# Substitutions in a minibinder against an LmrA/YxaF-like regulator

A phenylalanine on one of the target's helices offered its aromatic ring to the binder, in a site that otherwise mixed aliphatic, polar and charged side chains. The target was the transcriptional regulator LmrA/YxaF-like C-terminal domain-containing protein from Shimia abyssi.

Target sequence: MVLDHVDRWFEQNIFAVLEGGNPALAIETMFASVTEYFQSGGRICLVGIFALDATRDHFSDQIAGYFDRWLDSLATCLVCQGFSENCAQIISTQVVAMIQGAIILARATGDAGHFFGAVTQAGKRLCRRSE

The starting minibinder had 94 residues: SPLLEYFAEEVEEDAEMLREGADPQILTARLMVILGMGEAANYPENREKTARARSLIERLRNEPLSESEAYEIIAEVISIFQEIVEQEREIEAQ

Every structure and binding outcome described here was predicted by computer, not measured.

The binder's helix 2 lay against the target from A24 to Q39 and reached that phenylalanine, target F116. Helix 1 met the stretch from target F116 to K124, and helix 3 reached target E36. Each step altered the baseline, meaning the best design so far. Residues belong to the binder unless marked as the target's.

## Step 1: A29M and V33I

With A29M and V33I, the design was predicted to bind far worse. In helix 2, A29 had rested against target E28, and V33 against target F31 and A32. The variant had no reliable placement, perhaps because larger side chains crowded these closely fitted helices.

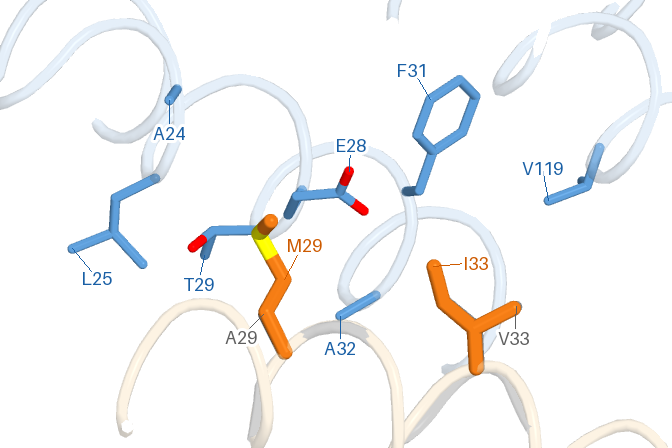
A29M and V33I overlaid on the baseline pose near target E28, F31 and A32, with old side chains gray, new ones orange and target residues blue. The close-ups each come from a single predicted structure, whose polar contacts are dashed; the discussion ignores those that don't recur across predictions.

## Step 2: E9Q and M37L

E9Q with M37L ranked far lower. E9 in helix 1 had formed a salt bridge with target K124, while M37 in helix 2 lay against target F116. Glutamine lacks the charge, and branched leucine adapts to a ring differently from flexible methionine, so either could have contributed.

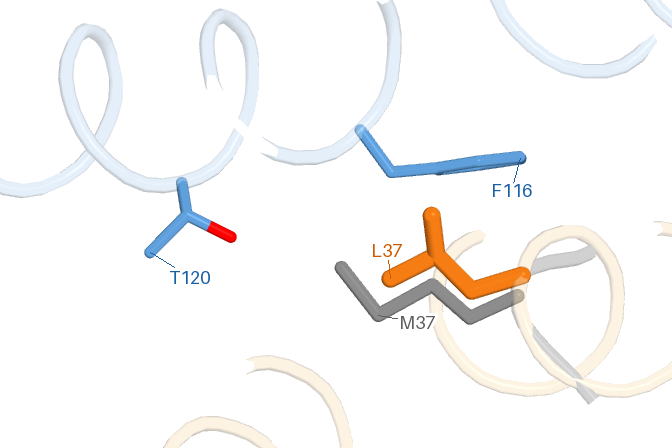
M37L overlaid on the baseline pose beside target F116 and T120.

## Step 3: L3F, Y6P and I26V

The modelled interaction became much weaker with L3F, Y6P and I26V. L3 had contacted target F116, Y6 target G117, and I26 target A24 and L25. Proline, which lacks a backbone amide hydrogen, may have disturbed helix 1, although resizing either hydrophobic neighbour of the target could also have mattered.

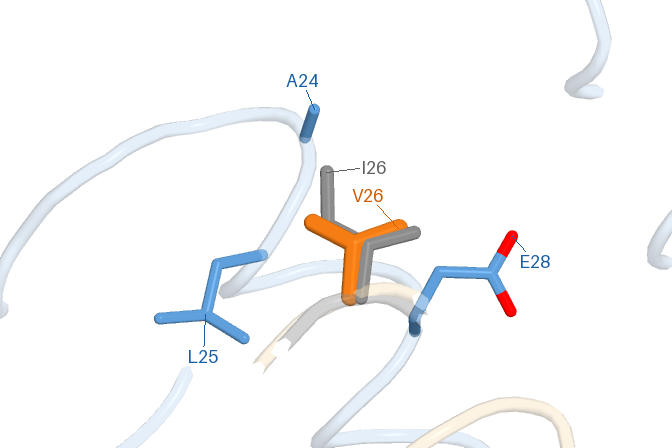
I26V with target A24, L25 and E28.

## Step 4: Q25W, A29E and M37Q

Together, Q25W, A29E and M37Q were predicted to be highly damaging. The original helix 2 residues had leaned on target L25, E28 and F116, respectively. Plausibly the new glutamate repelled target E28, while tryptophan added awkward bulk and glutamine gave the aromatic ring too polar a partner.

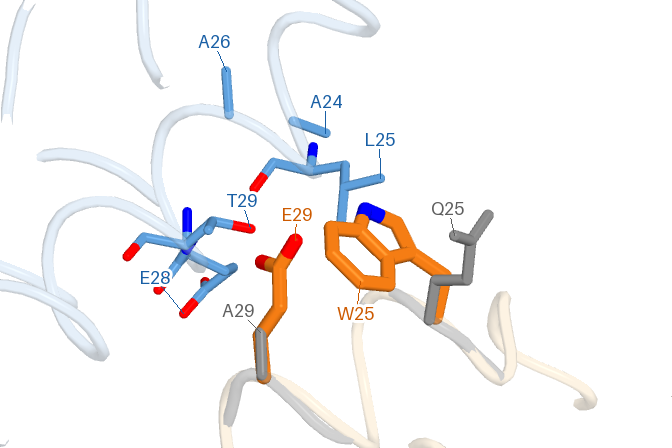
Q25W and A29E superposed on the baseline pose near target L25 and E28.

## Step 5: G36P, E39Q and S66T

The variant carrying G36P, E39Q and S66T ranked far below the baseline. G36 had grazed target T35, Q39 and F116, and E39 had hydrogen-bonded to target Q39. Loop residue S66 had no lasting contact. Since glutamine can still form hydrogen bonds, proline within helix 2 seemed the likeliest cause.

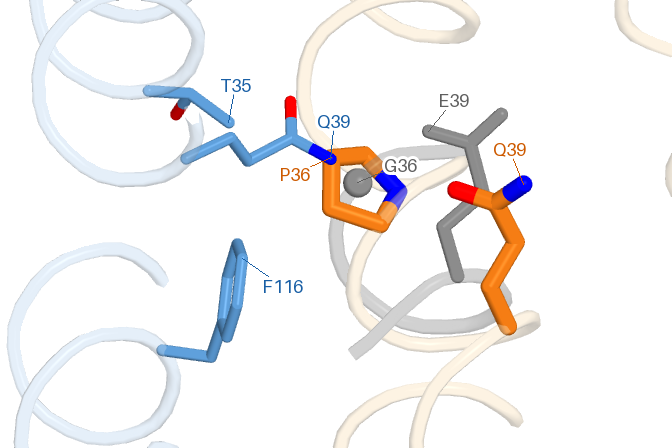
G36P and E39Q overlaid on the baseline pose near target T35, Q39 and F116.

## Step 6: E9G, R30N and M37W

E9G, R30N and M37W greatly weakened the modelled interaction. They replaced the partners of target K124, E28 and F116, respectively. Glycine may have loosened helix 1, asparagine removed a positive charge beside an acid, and tryptophan may have overfilled the space that methionine had occupied.

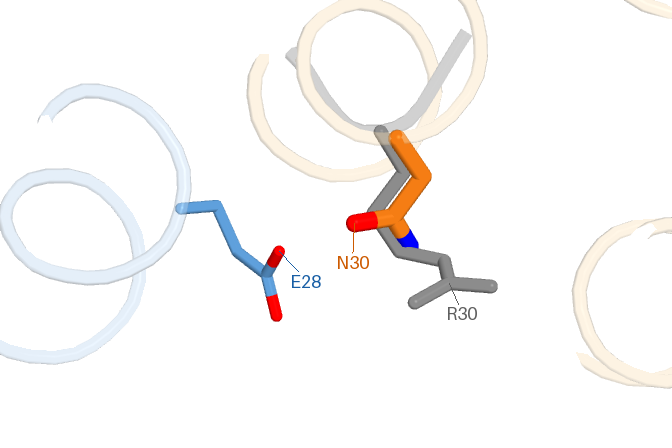
R30N superposed on the baseline pose beside target E28.

## Step 7: R30W, G36N and R61E

Predicted binding was far worse after R30W, G36N and R61E. R30 had lain against target E28, and R61 in helix 3 had formed a salt bridge with target E36. This acidic surface probably disfavored losing arginines and gaining a glutamate. Asparagine also needed room where glycine had only brushed the target.

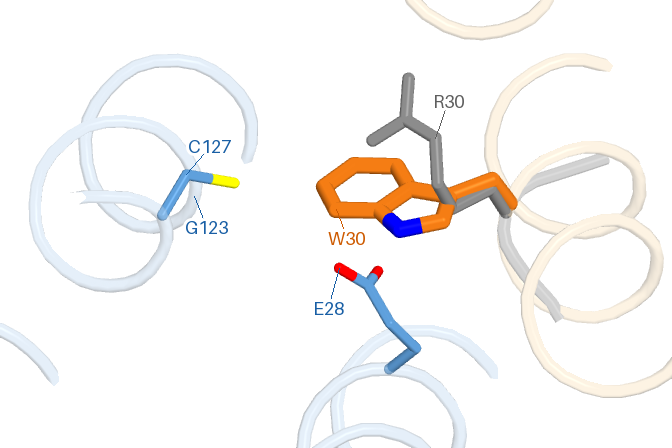
R30W overlaid on the baseline pose with target E28, G123 and C127.

## Step 8: E9R and I26F

The pair E9R and I26F ranked much lower. Arginine put a like charge where E9 had paired with target K124, and phenylalanine put a rigid ring where I26 had fitted against target A24 and L25. Repulsion or poor fit could explain why no dependable complex emerged.

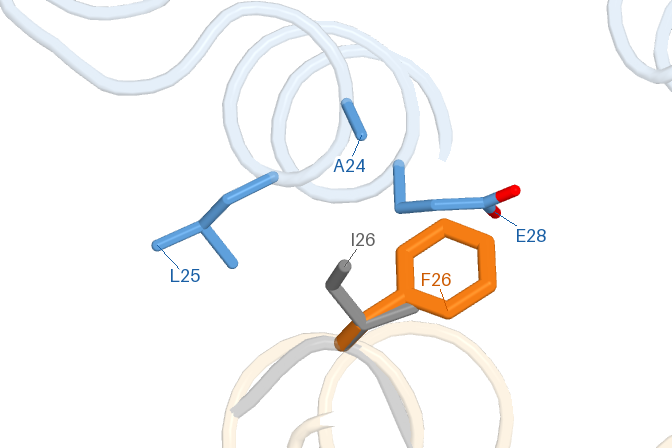
I26F superposed on the baseline pose near target A24, L25 and E28.

## Step 9: Y6D and E9H

With Y6D and E9H, the design was predicted to bind better, and it replaced the starting sequence as the baseline. Y6 had rested on target G117, whereas D6 lay against target T120. H9 still touched target K124, but without the salt bridge.

That bridge was therefore dispensable in this combination, which cautioned against blaming its loss for steps 2, 6 and 8. A short polar aspartate may have suited the threonine's hydroxyl group, but neither substitution was tested alone.

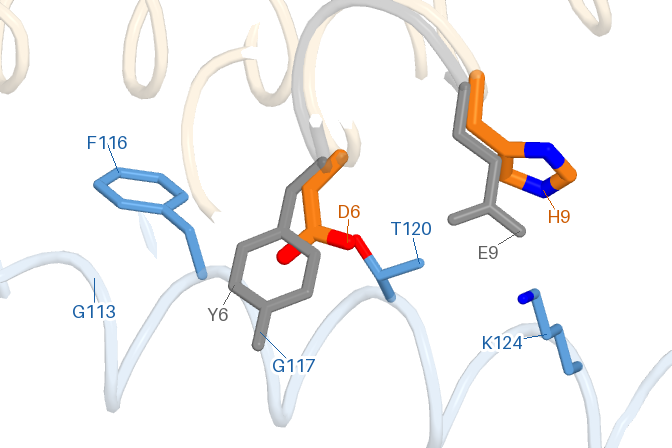
Y6D and E9H with target G117, T120 and K124.

## Step 10: E16I and I26V

E16I with I26V was predicted to be severely damaging. E16 in helix 1 had made no persistent contact, while I26 sat against target A24 and L25. As in step 3, valine may have been too short there, although an exposed isoleucine at position 16 could have affected the binder itself.

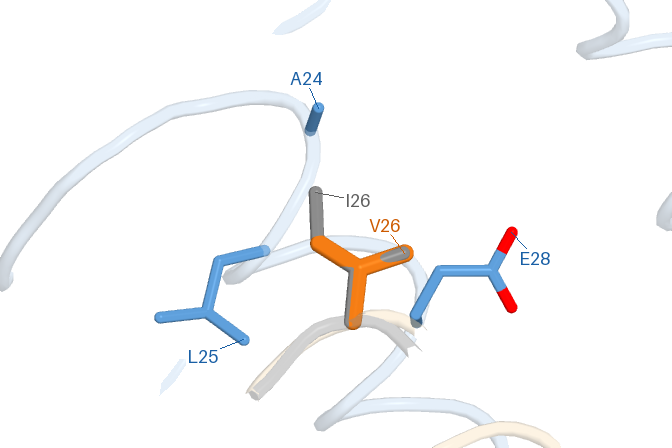
I26V overlaid on the baseline pose near target A24, L25 and E28.

## Step 11: Q25E and R30K

Q25E and R30K made the modelled interaction far weaker. Q25 had touched target L25, and R30 target E28. Both substitutions looked conservative, yet glutamate brought charge beside a hydrophobic leucine, and lysine lacked arginine's broad guanidinium group. Either difference might have mattered.

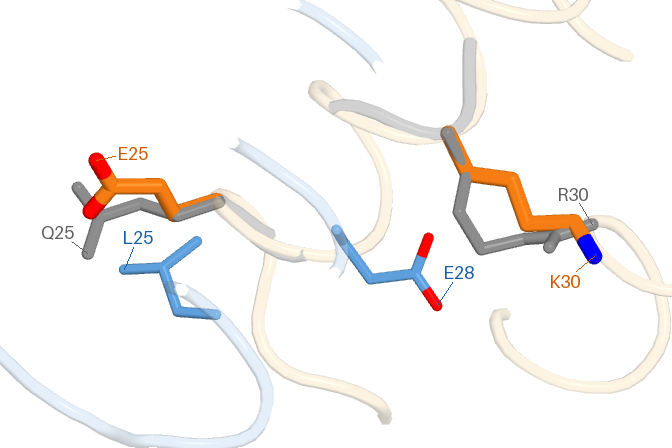
Q25E and R30K superposed on the baseline pose beside target L25 and E28.

## Step 12: L3F and R54L

The design ranked far lower with L3F and R54L. In this baseline, L3 only skimmed target F116, and R54 in helix 3 scarcely reached target Q39. Such light contacts did not explain so large a drop.

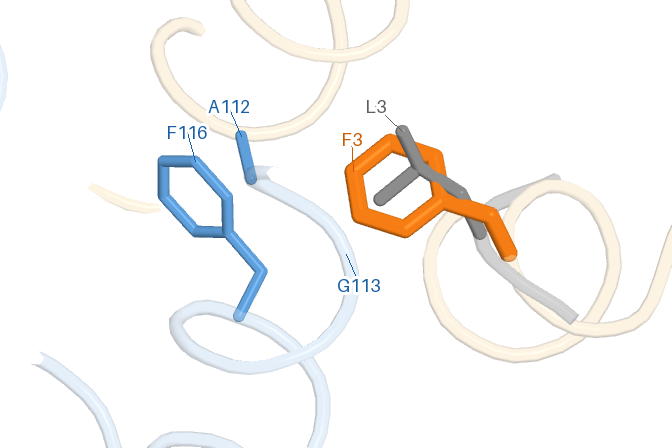
L3F overlaid on the baseline pose near target A112, G113 and F116.

## Step 13: D6L and E39Y

A variant with D6L and E39Y was predicted to bind much worse. D6 had contacted target T120, and E39 had hydrogen-bonded to target Q39. These polar partners may have been poorly served by bulkier, more hydrophobic side chains.

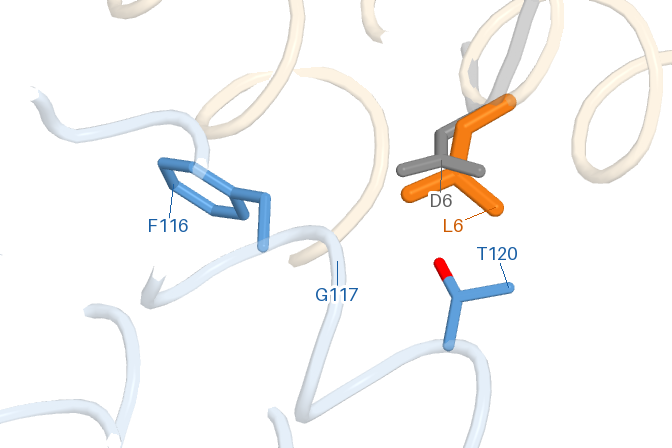
D6L superposed on the baseline pose near target F116, G117 and T120.

## Step 14: A40S and R61Q

The modelled interaction weakened sharply with A40S and R61Q. Serine added a hydroxyl where A40 had met the ring of target F116, and glutamine could not reproduce the salt bridge from R61 to target E36. Step 7 also suggested that this bridge mattered, though neither step isolated it.

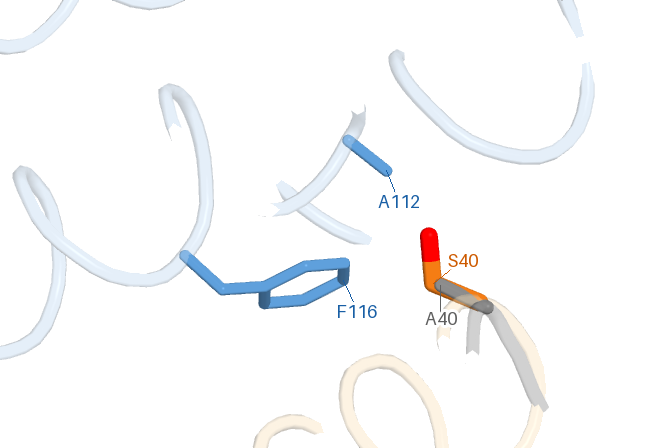
A40S overlaid on the baseline pose beside target A112 and F116.

## Step 15: D14T, M32R and S68A

D14T, M32R and S68A were predicted to be advantageous together, and all were carried forward. In the baseline, M32 had rested against target A32. R32 kept that contact and also lay along target E36, forming a salt bridge with it. Nearby, R30 gained a salt bridge with target E28.

Arginine plausibly suited this spot because its aliphatic stem could pack like methionine while its tip met the acid. Position 14 in helix 1 and position 68 in helix 4 had no stable target contact before or after, but indirect contributions remained possible.

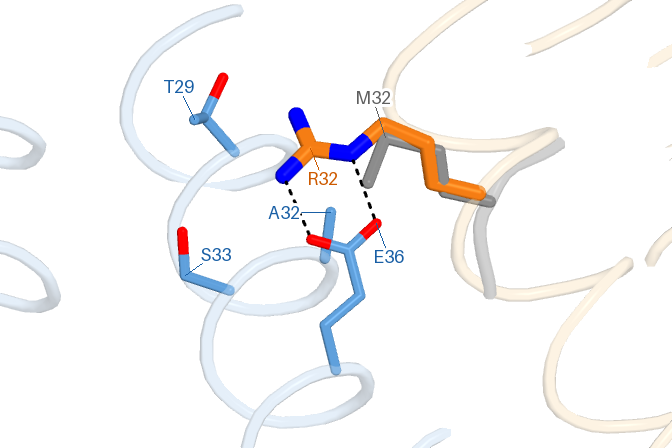
M32R with target T29, A32, S33 and E36.

## Step 16: I26H and A29R

I26H with A29R ranked far below the new baseline. Histidine was a more polar partner than isoleucine for target A24 and L25. Arginine might have complemented target E28, which A29 had touched, but methionine and glutamate here had also accompanied large drops, suggesting limited room regardless of charge.

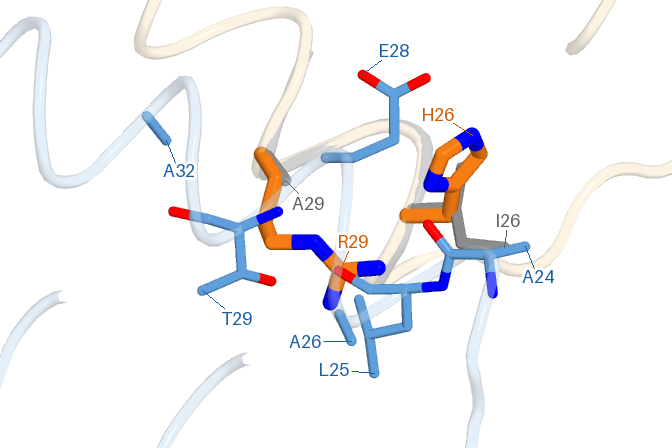
I26H and A29R superposed on the baseline pose near target A24, L25 and E28.

## Step 17: R30H and R32Y

Predicted binding became far worse with R30H and R32Y. The arginines had formed salt bridges with target E28 and E36, respectively. Histidine is shorter and mostly neutral, and tyrosine is uncharged, so helix 2 probably lost its electrostatic match to these acids.

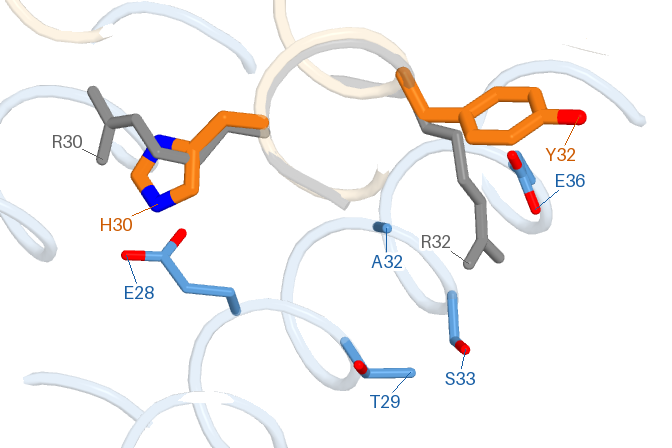
R30H and R32Y overlaid on the baseline pose near target E28, A32 and E36.

## Step 18: E20G and I26M

Combining E20G and I26M was predicted to be very damaging. E20 had made only glancing contact with target R129, but glycine could have destabilized helix 1. Methionine preserved hydrophobicity beside target A24 and L25, yet may have missed the fit of branched isoleucine.

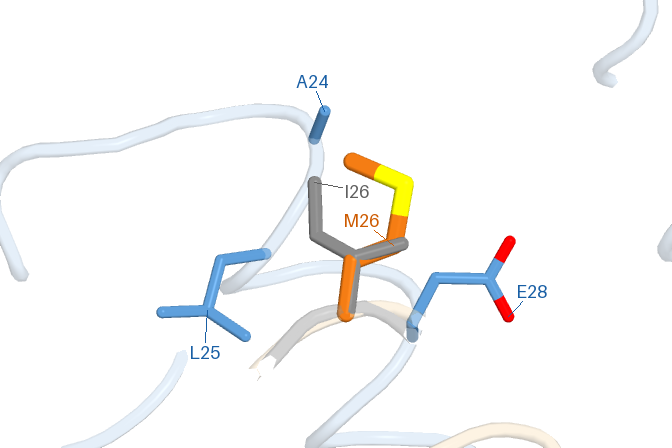
I26M superposed on the baseline pose near target A24, L25 and E28.

## Step 19: E10R and Y71R

E10R with Y71R ranked higher, and both were kept. R10 hydrogen-bonded to target T120, as E10 had done. Meanwhile, D6 gained a hydrogen bond to the same threonine, and H9 lost its contact with target K124.

Arginine one turn from D6 may have relieved repulsion within helix 1 and helped orient the aspartate. Position 71 in helix 4 made no sustained target contact in either form, though its share in the gain could not be separated.

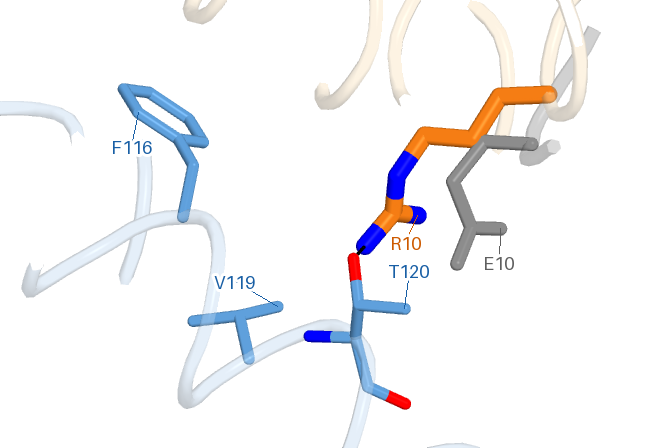
E10R with target F116, V119 and T120.

## The final design

The best design overall came from step 19: SPLLEDFAHRVEETAEMLREGADPQILTARLRVILGMGEAANYPENREKTARARSLIERLRNEPLSEAEAREIIAEVISIFQEIVEQEREIEAQ

It carried Y6D, E9H, E10R, D14T, M32R, S68A and Y71R. It ranked far higher than the start, and its interface was predicted with confidence.

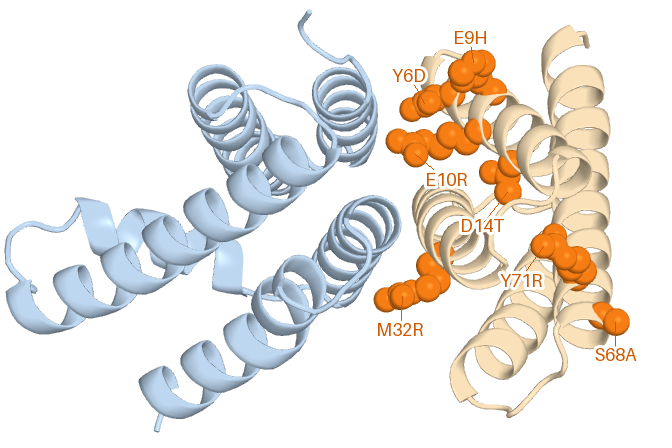
The whole final complex, with the target pale blue, the binder pale orange and side chains that differ from the start as orange spheres.

## What the predictions favored

Because substitutions always came in groups, and the lower-ranked variants had no trustworthy bound pose, preferences at single positions remained inferences.

The predictions favored arginines facing the target's acids, with R30 at target E28, and R32 and R61 at target E36. Around target F116 they favored the nonaromatic hydrophobic residues L3, M37 and A40. Target T120 was best served by hydrogen-bonding partners, D6 and R10, whereas a salt bridge to target K124 was not required.

Along helix 2, close fit appeared important. Q25 met target L25, I26 covered target A24 and L25, and V33 lay against target F31 and A32. Small residues completed the surface, with A29 against target E28 and G36 hydrogen-bonding through its backbone to target Q39.

The predictions disfavored designs that put proline into the contacting helices, enlarged positions 29 or 36, replaced I26 or M37 even with other hydrophobic residues, or gave up the arginines facing target E28 and E36.